The surface that this binder covered was a patch of helices and loops, with exposed leucines in the middle and charged and polar side chains around the rim. It belonged to inosine-5'-monophosphate dehydrogenase from Bacillota, an enzyme of guanine nucleotide synthesis. We started from a helical minibinder of 73 residues.

The target sequence, possibly a single domain of the enzyme: MNVERYCVSEKYTIKEVLEQFESYNNRVAIVTSSSNKVIGVVSQGDILRALSAGIGLYTPVNQVIRSSFLHLYKRDLAKAYPIFKKTLISLLPVINEDNELIDFITIGDIYEYLENGGK

The starting binder: MERREELIEEIRETARLFMRWVEREQDSADRVEQLIEAAEHLLRRYRARFGDPEVEEVIEEFEEKIRKLAEEQ

Every structure and every effect on binding that follows came from computational prediction, not from the bench. The binder's first helix lay across the target's Leu18, Glu22 and Gln44, while its second ran past the target's Leu48 and Ser52. Each design was made from, and compared with, the best one so far, which we will call the parent.

## Design 1: E25N

We began with E25N. Binder Glu25, on the first helix, formed a salt bridge with target Arg27 and a hydrogen bond to target Gln44. Against the target, E25N made for a far worse predicted binder, and no reliable complex emerged. Asparagine can hydrogen-bond but carries no charge, so losing the attraction to Arg27 was the likely cost.

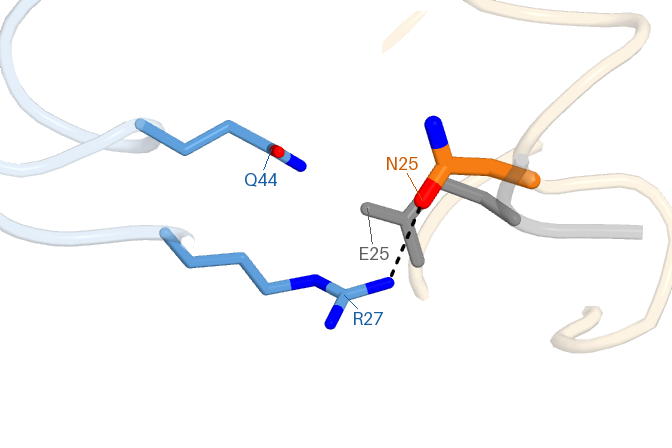
E25N beside target Arg27 and Gln44, with the old side chain in gray, the new one in orange and target residues in blue. Dashes in these pictures mark polar contacts in a single prediction; the text goes by what most predictions agree on, which may be fewer bonds.

## Design 2: R45L

On the second helix, binder Arg45 lay against target Ala53 and Gly54 and hydrogen-bonded to the backbone of Ser52 and Ala53. Once R45L was made, the modelled interaction was severely undermined, and the binder had no dependable placement. Leucine offers nothing to exposed backbone oxygens, which may have mattered in this parent.

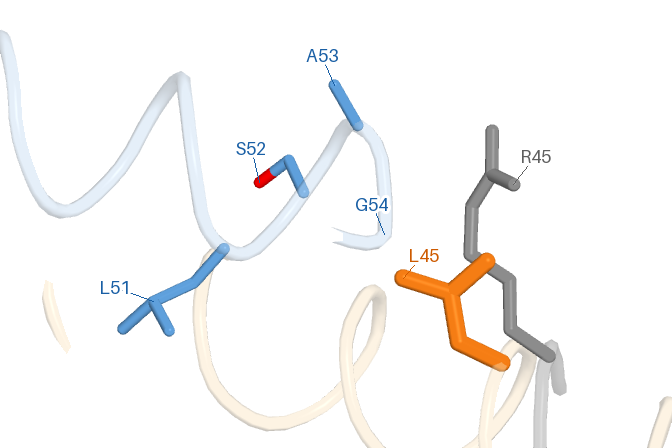
R45L near target Leu51, Ser52, Ala53 and Gly54.

## Design 3: R3P/R4K/A38G

Binder Arg3 and Arg4 had no lasting contact with the target, and Ala38 just brushed its Leu48 and Ser52. Should R3P/R4K/A38G be adopted, the prediction ran, the target would be held far more weakly. No convincing complex formed. Proline and glycine can both destabilize helices, but we could not assign the blame to one edit.

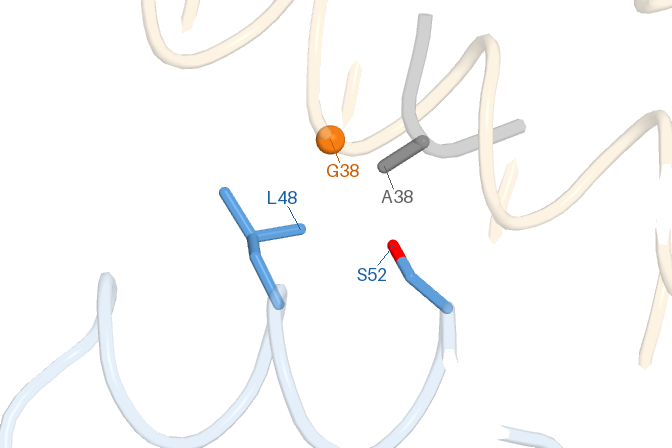
A38G opposite target Leu48 and Ser52.

## Design 4: L17V/R20E

Binder Leu17 rested against target Leu18 and Leu57, while binder Arg20 made a salt bridge with target Glu22. L17V/R20E was predicted to be strongly unfavorable for binding, and the binder's position became uncertain. Either edit could have been responsible: valine has less reach than leucine, and glutamate would face a like charge in Glu22.

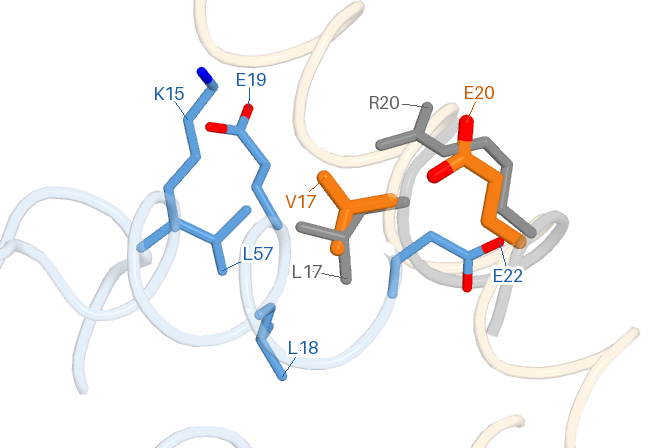
L17V/R20E amid target Lys15, Leu18, Glu19, Glu22 and Leu57.

## Design 5: W21F

Binder Trp21 touched target Leu18, Gln44 and Leu48, and hydrogen-bonded to Gln44. Against the target, W21F made for a better predicted binder, and this became the parent.

The new ring gave up the hydrogen bond and Leu48, kept touching Leu18 and Gln44, and reached the target's own Phe21 and Glu22. Binder Glu13 gained a salt bridge with target Lys15, and binder Leu17 met target Glu19 and Glu22. The smaller ring probably let the first helix settle more snugly.

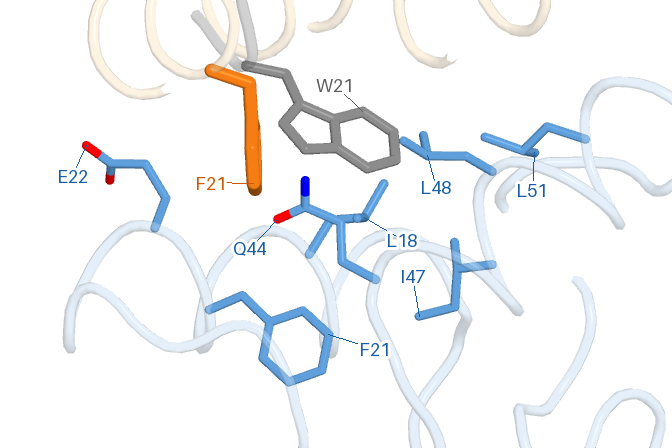
W21F among target Leu18, Phe21, Glu22, Gln44, Ile47, Leu48 and Leu51.

## Design 6: E25D/R45Y

Binder Glu25 still engaged target Arg27 and Gln44, while binder Arg45 now hydrogen-bonded to the backbone of target Gly54. Once E25D/R45Y was made, the computed interaction was strengthened, and both edits were carried forward.

Asp25 kept the salt bridge and the hydrogen bond, and Tyr45 had no persistent partner. These contacts did not explain the gain, and neither edit could claim it alone. Still, aspartate resembles asparagine in size, which supported charge as the issue in design 1. Arginine at 45, meanwhile, had proved replaceable.

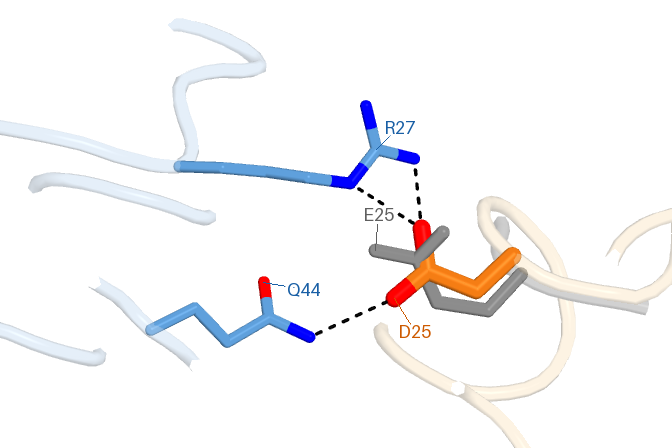
E25D beside target Arg27 and Gln44.

## Design 7: L42F

Binder Leu42, on the second helix, leaned on target Leu57. Should L42F be adopted, the target was expected to be held much more weakly. The phenylalanine only grazed target Leu51 and Ser52, and binder His41 lost a hydrogen bond to the Ser52 backbone. Perhaps the rigid ring fitted poorly and displaced the helix.

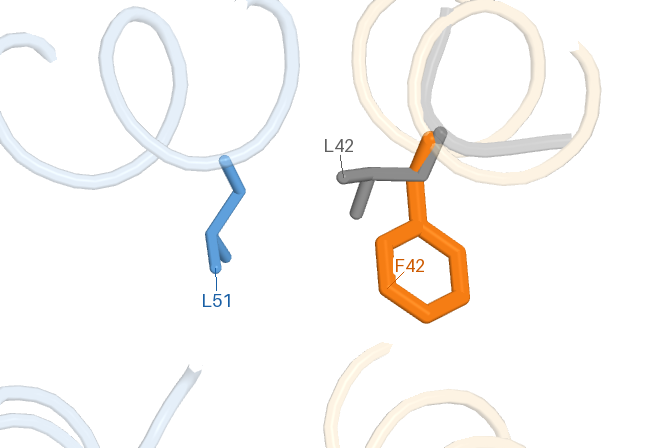
L42F near target Leu51, with the old binder laid onto the new pose.

## Design 8: R31N/A38E/Y46I

Binder Arg31 lay against the like-charged target Arg27. Binder Ala38 nestled against target Leu48 and Leu51, its backbone hydrogen-bonded to Ser52, and binder Tyr46 skimmed target Leu57. R31N/A38E/Y46I was computed to be highly unfavorable for binding.

Asn31 and Ile46 made no regular contact, while Glu38 left the leucines for a salt bridge with target Arg49. Binder Arg20 also stopped resting against target Glu22. A new salt bridge apparently could not repay the lost packing, though the edits were not tested separately.

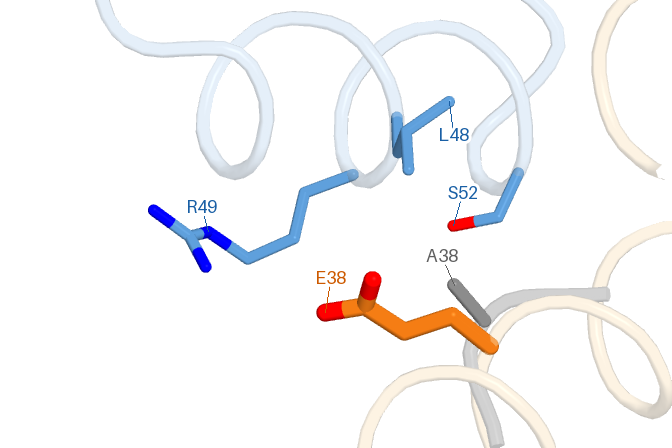
A38E near target Leu48, Arg49 and Ser52, with the old binder laid onto the new pose.

## Design 9: L17F

Back on the first helix, binder Leu17 now touched target Leu18, Glu19 and Glu22. Against the target, L17F made for a better binder in the prediction, giving us a new parent.

Phe17 spanned target Lys15, Leu18, Glu19 and Leu57. Binder Glu10 and Glu13 gained hydrogen bonds to the target's Leu57 backbone and Tyr58, respectively, although some packing elsewhere was lost. The broad ring plausibly covered the leucines and the greasy stems of the charged residues more fully.

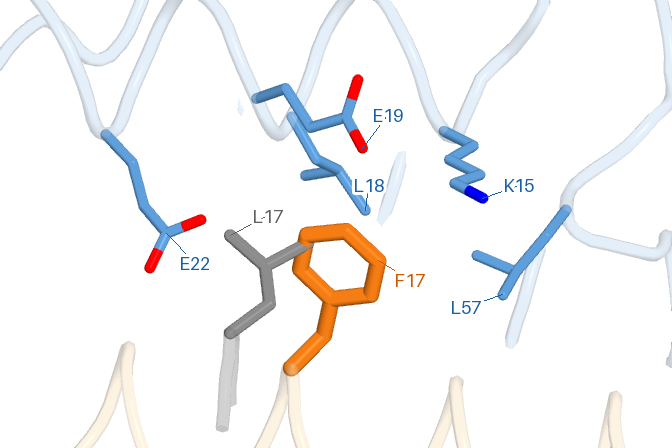
L17F amid target Lys15, Leu18, Glu19, Glu22 and Leu57.

## Design 10: D25W/A38H

Binder Asp25 held target Arg27 and Gln44, and binder Ala38 sat against target Leu48. Once D25W/A38H was made, the predicted interaction was badly undermined, leaving no trustworthy arrangement of the chains. Removing the acid echoed design 1, but histidine may also have crowded Leu48.

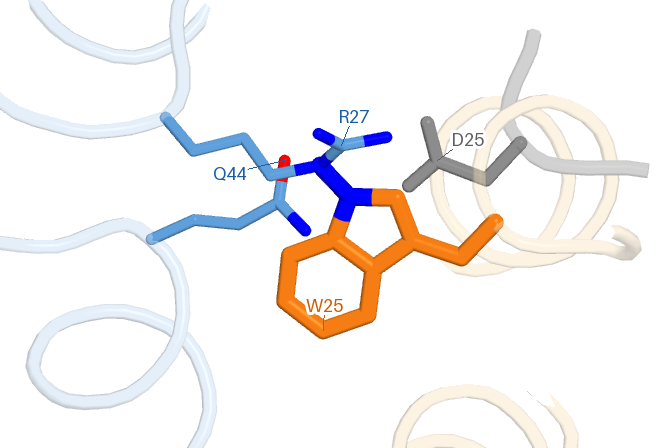
D25W beside target Arg27 and Gln44.

## Design 11: F17Y

F17Y added a hydroxyl to the binder ring lying across target Lys15, Leu18, Glu19 and Leu57. Should it be adopted, the modelling said, the target would be held far more weakly.

Tyr17 still touched Lys15, Leu18 and Leu57, and now hydrogen-bonded to Glu19. Stripping water from the hydroxyl may have cost more than that bond returned, but the contacts hardly accounted for so large a drop.

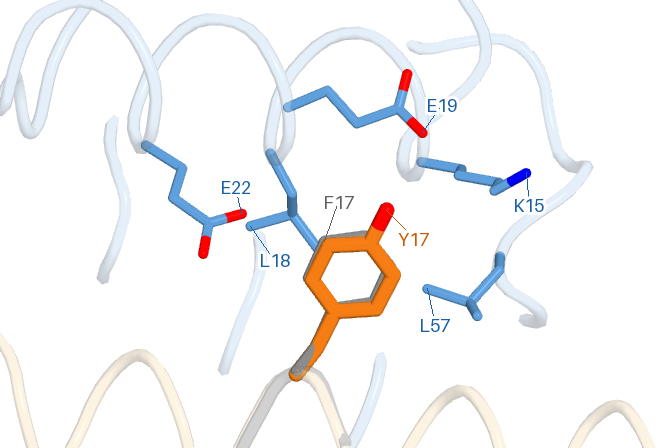
F17Y amid target Lys15, Leu18, Glu19, Glu22 and Leu57.

## Design 12: R31V/L35I

Binder Arg31 still abutted target Arg27, and binder Leu35 touched target Leu48. R31V/L35I was predicted to be very unfavorable for binding.

Val31 only brushed target Gln44, while Ile35 stayed with Leu48. The second helix gained packing, but binder Glu10, Glu13 and Phe17 lost contacts with the target's Leu57 and Tyr58. The binder seemed to have rocked away from that loop.

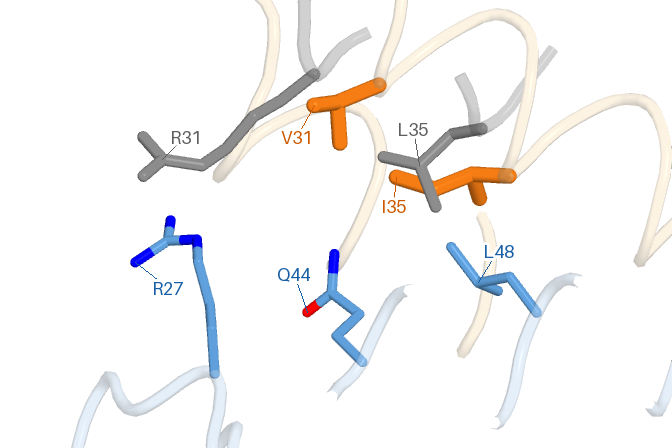
R31V/L35I near target Arg27, Gln44 and Leu48.

## Design 13: A38M/L42M

Binder Ala38 touched target Leu48, and binder Leu42 now only skirted target Leu51, Ser52 and Gly54. Against the target, A38M/L42M made for a much worse modelled binder.

Met38 reached target Leu48 and Arg49, and Met42 met Leu51 and Ser52. However, binder Arg20 no longer lay against target Glu22, nor binder Tyr45 against target Ala53. The longer side chains may have bought local contact by shifting the whole binder.

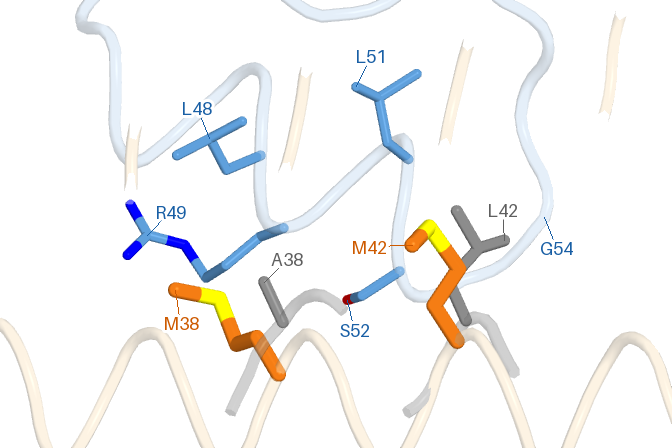
A38M/L42M facing target Leu48, Arg49, Leu51, Ser52 and Gly54.

## Design 14: F17L/A38L

Binder Phe17 covered target Lys15, Leu18, Glu19 and Leu57, while binder Ala38 adjoined target Leu48. Once F17L/A38L was made, the computed interaction was sharply undermined, with no credible docking left.

Notice that this sequence was simply design 6 plus A38L. Since design 6 had docked, leucine at 38 was the likely disruption, presumably through excess bulk.

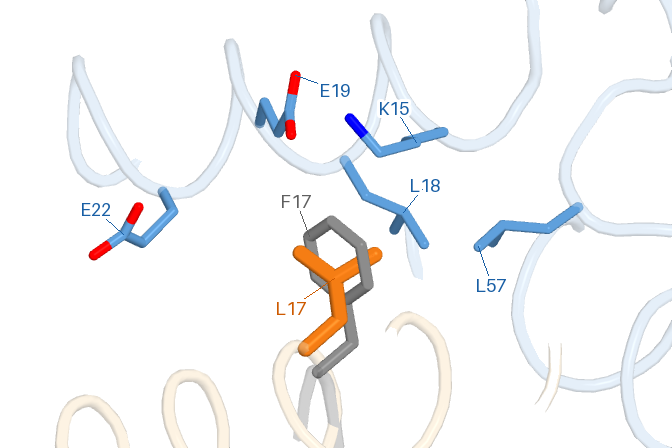
F17L amid target Lys15, Leu18, Glu19, Glu22 and Leu57.

## Design 15: R31L/L35I/H41R

Binder Arg31, Leu35 and His41 touched target Arg27, Leu48 and Ser52, respectively. Should R31L/L35I/H41R be adopted, the target was predicted to be held more tightly, so all three edits entered the parent.

Leu31 kept the contact with Arg27 without the repulsion, whereas asparagine and valine had lost it. Ile35 lightly touched target Gln44 and Leu48, Arg41 stayed against Ser52, and binder Glu13 reached target Leu57. Because L35I also appeared in design 12, the contrast between the two lay at 31, 41 or both.

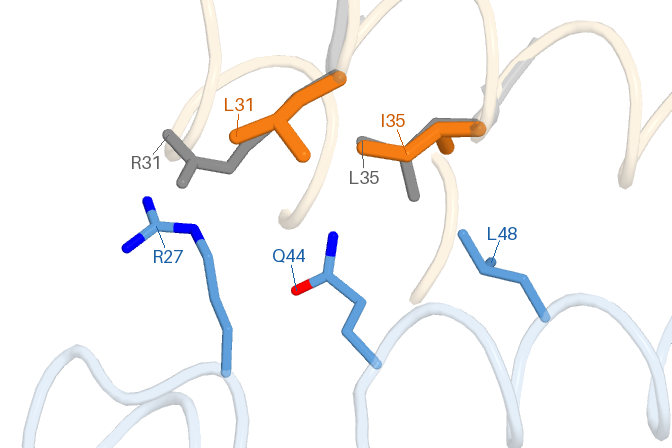
R31L/L35I near target Arg27, Gln44 and Leu48.

## Design 16: F21V

The binder's Phe21 sat among the target's Leu18, Phe21, Glu22 and Gln44. F21V was computed to be strongly unfavorable for binding.

Valine reached only Gln44, and binder Arg24 and Leu31 no longer rested against target Arg27. Taken with design 5, this suggested a pocket that phenylalanine filled well, tryptophan fitted less neatly and valine left partly empty.

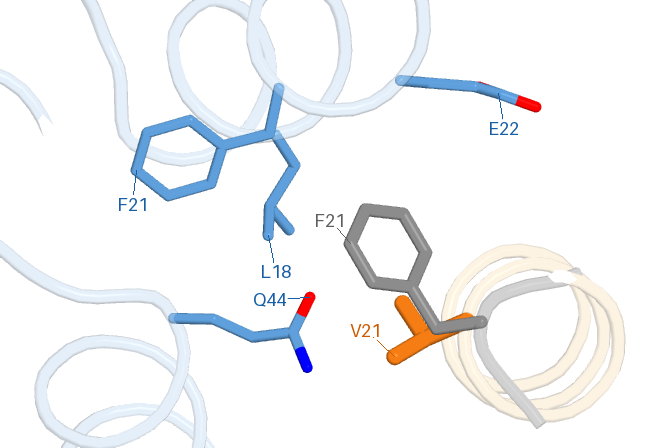
F21V among target Leu18, Phe21, Glu22 and Gln44.

## What this target wanted

The best overall was design 15, carrying L17F/W21F/E25D/R31L/L35I/H41R/R45Y. It was predicted to bind far better than the start, with a confidently modelled interface.

Its sequence: MERREELIEEIRETARFFMRFVERDQDSADLVEQIIEAAERLLRYYRARFGDPEVEEVIEEFEEKIRKLAEEQ

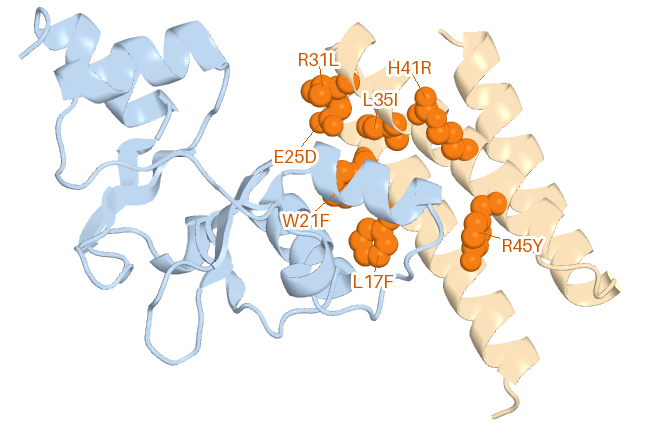
The whole final complex, with the target in pale blue, the binder in pale orange and side chains that differ from the start as orange spheres.

The predictions favored an aromatic core on the binder's first helix. Phenylalanine suited position 17, across target Leu18 and Leu57, and position 21, between target Leu18, Phe21 and Gln44, while the unedited binder Phe18 covered target Leu48 and Leu51. Around that core they favored complementary charges, above all an acid at 25 facing target Arg27 and Gln44. Binder Arg20 paired with target Glu22 and binder Glu13 with target Lys15, though neither was tested alone.

On the second helix, they favored keeping Ala38 against target Leu48 and keeping Leu42. Leu31 against target Arg27, Ile35, Arg41 against target Ser52, and Tyr45 over target Ala53 and Gly54 were supported only in combination.

They argued against an uncharged residue at 25, tyrosine at 17, valine at 21, phenylalanine at 42 and, in the starting binder, leucine at 45. Every design that replaced Ala38 also fared far worse, although each carried other edits. On this surface, a new salt bridge or hydrogen bond was no guarantee of better predicted binding, and close fit appeared to matter more.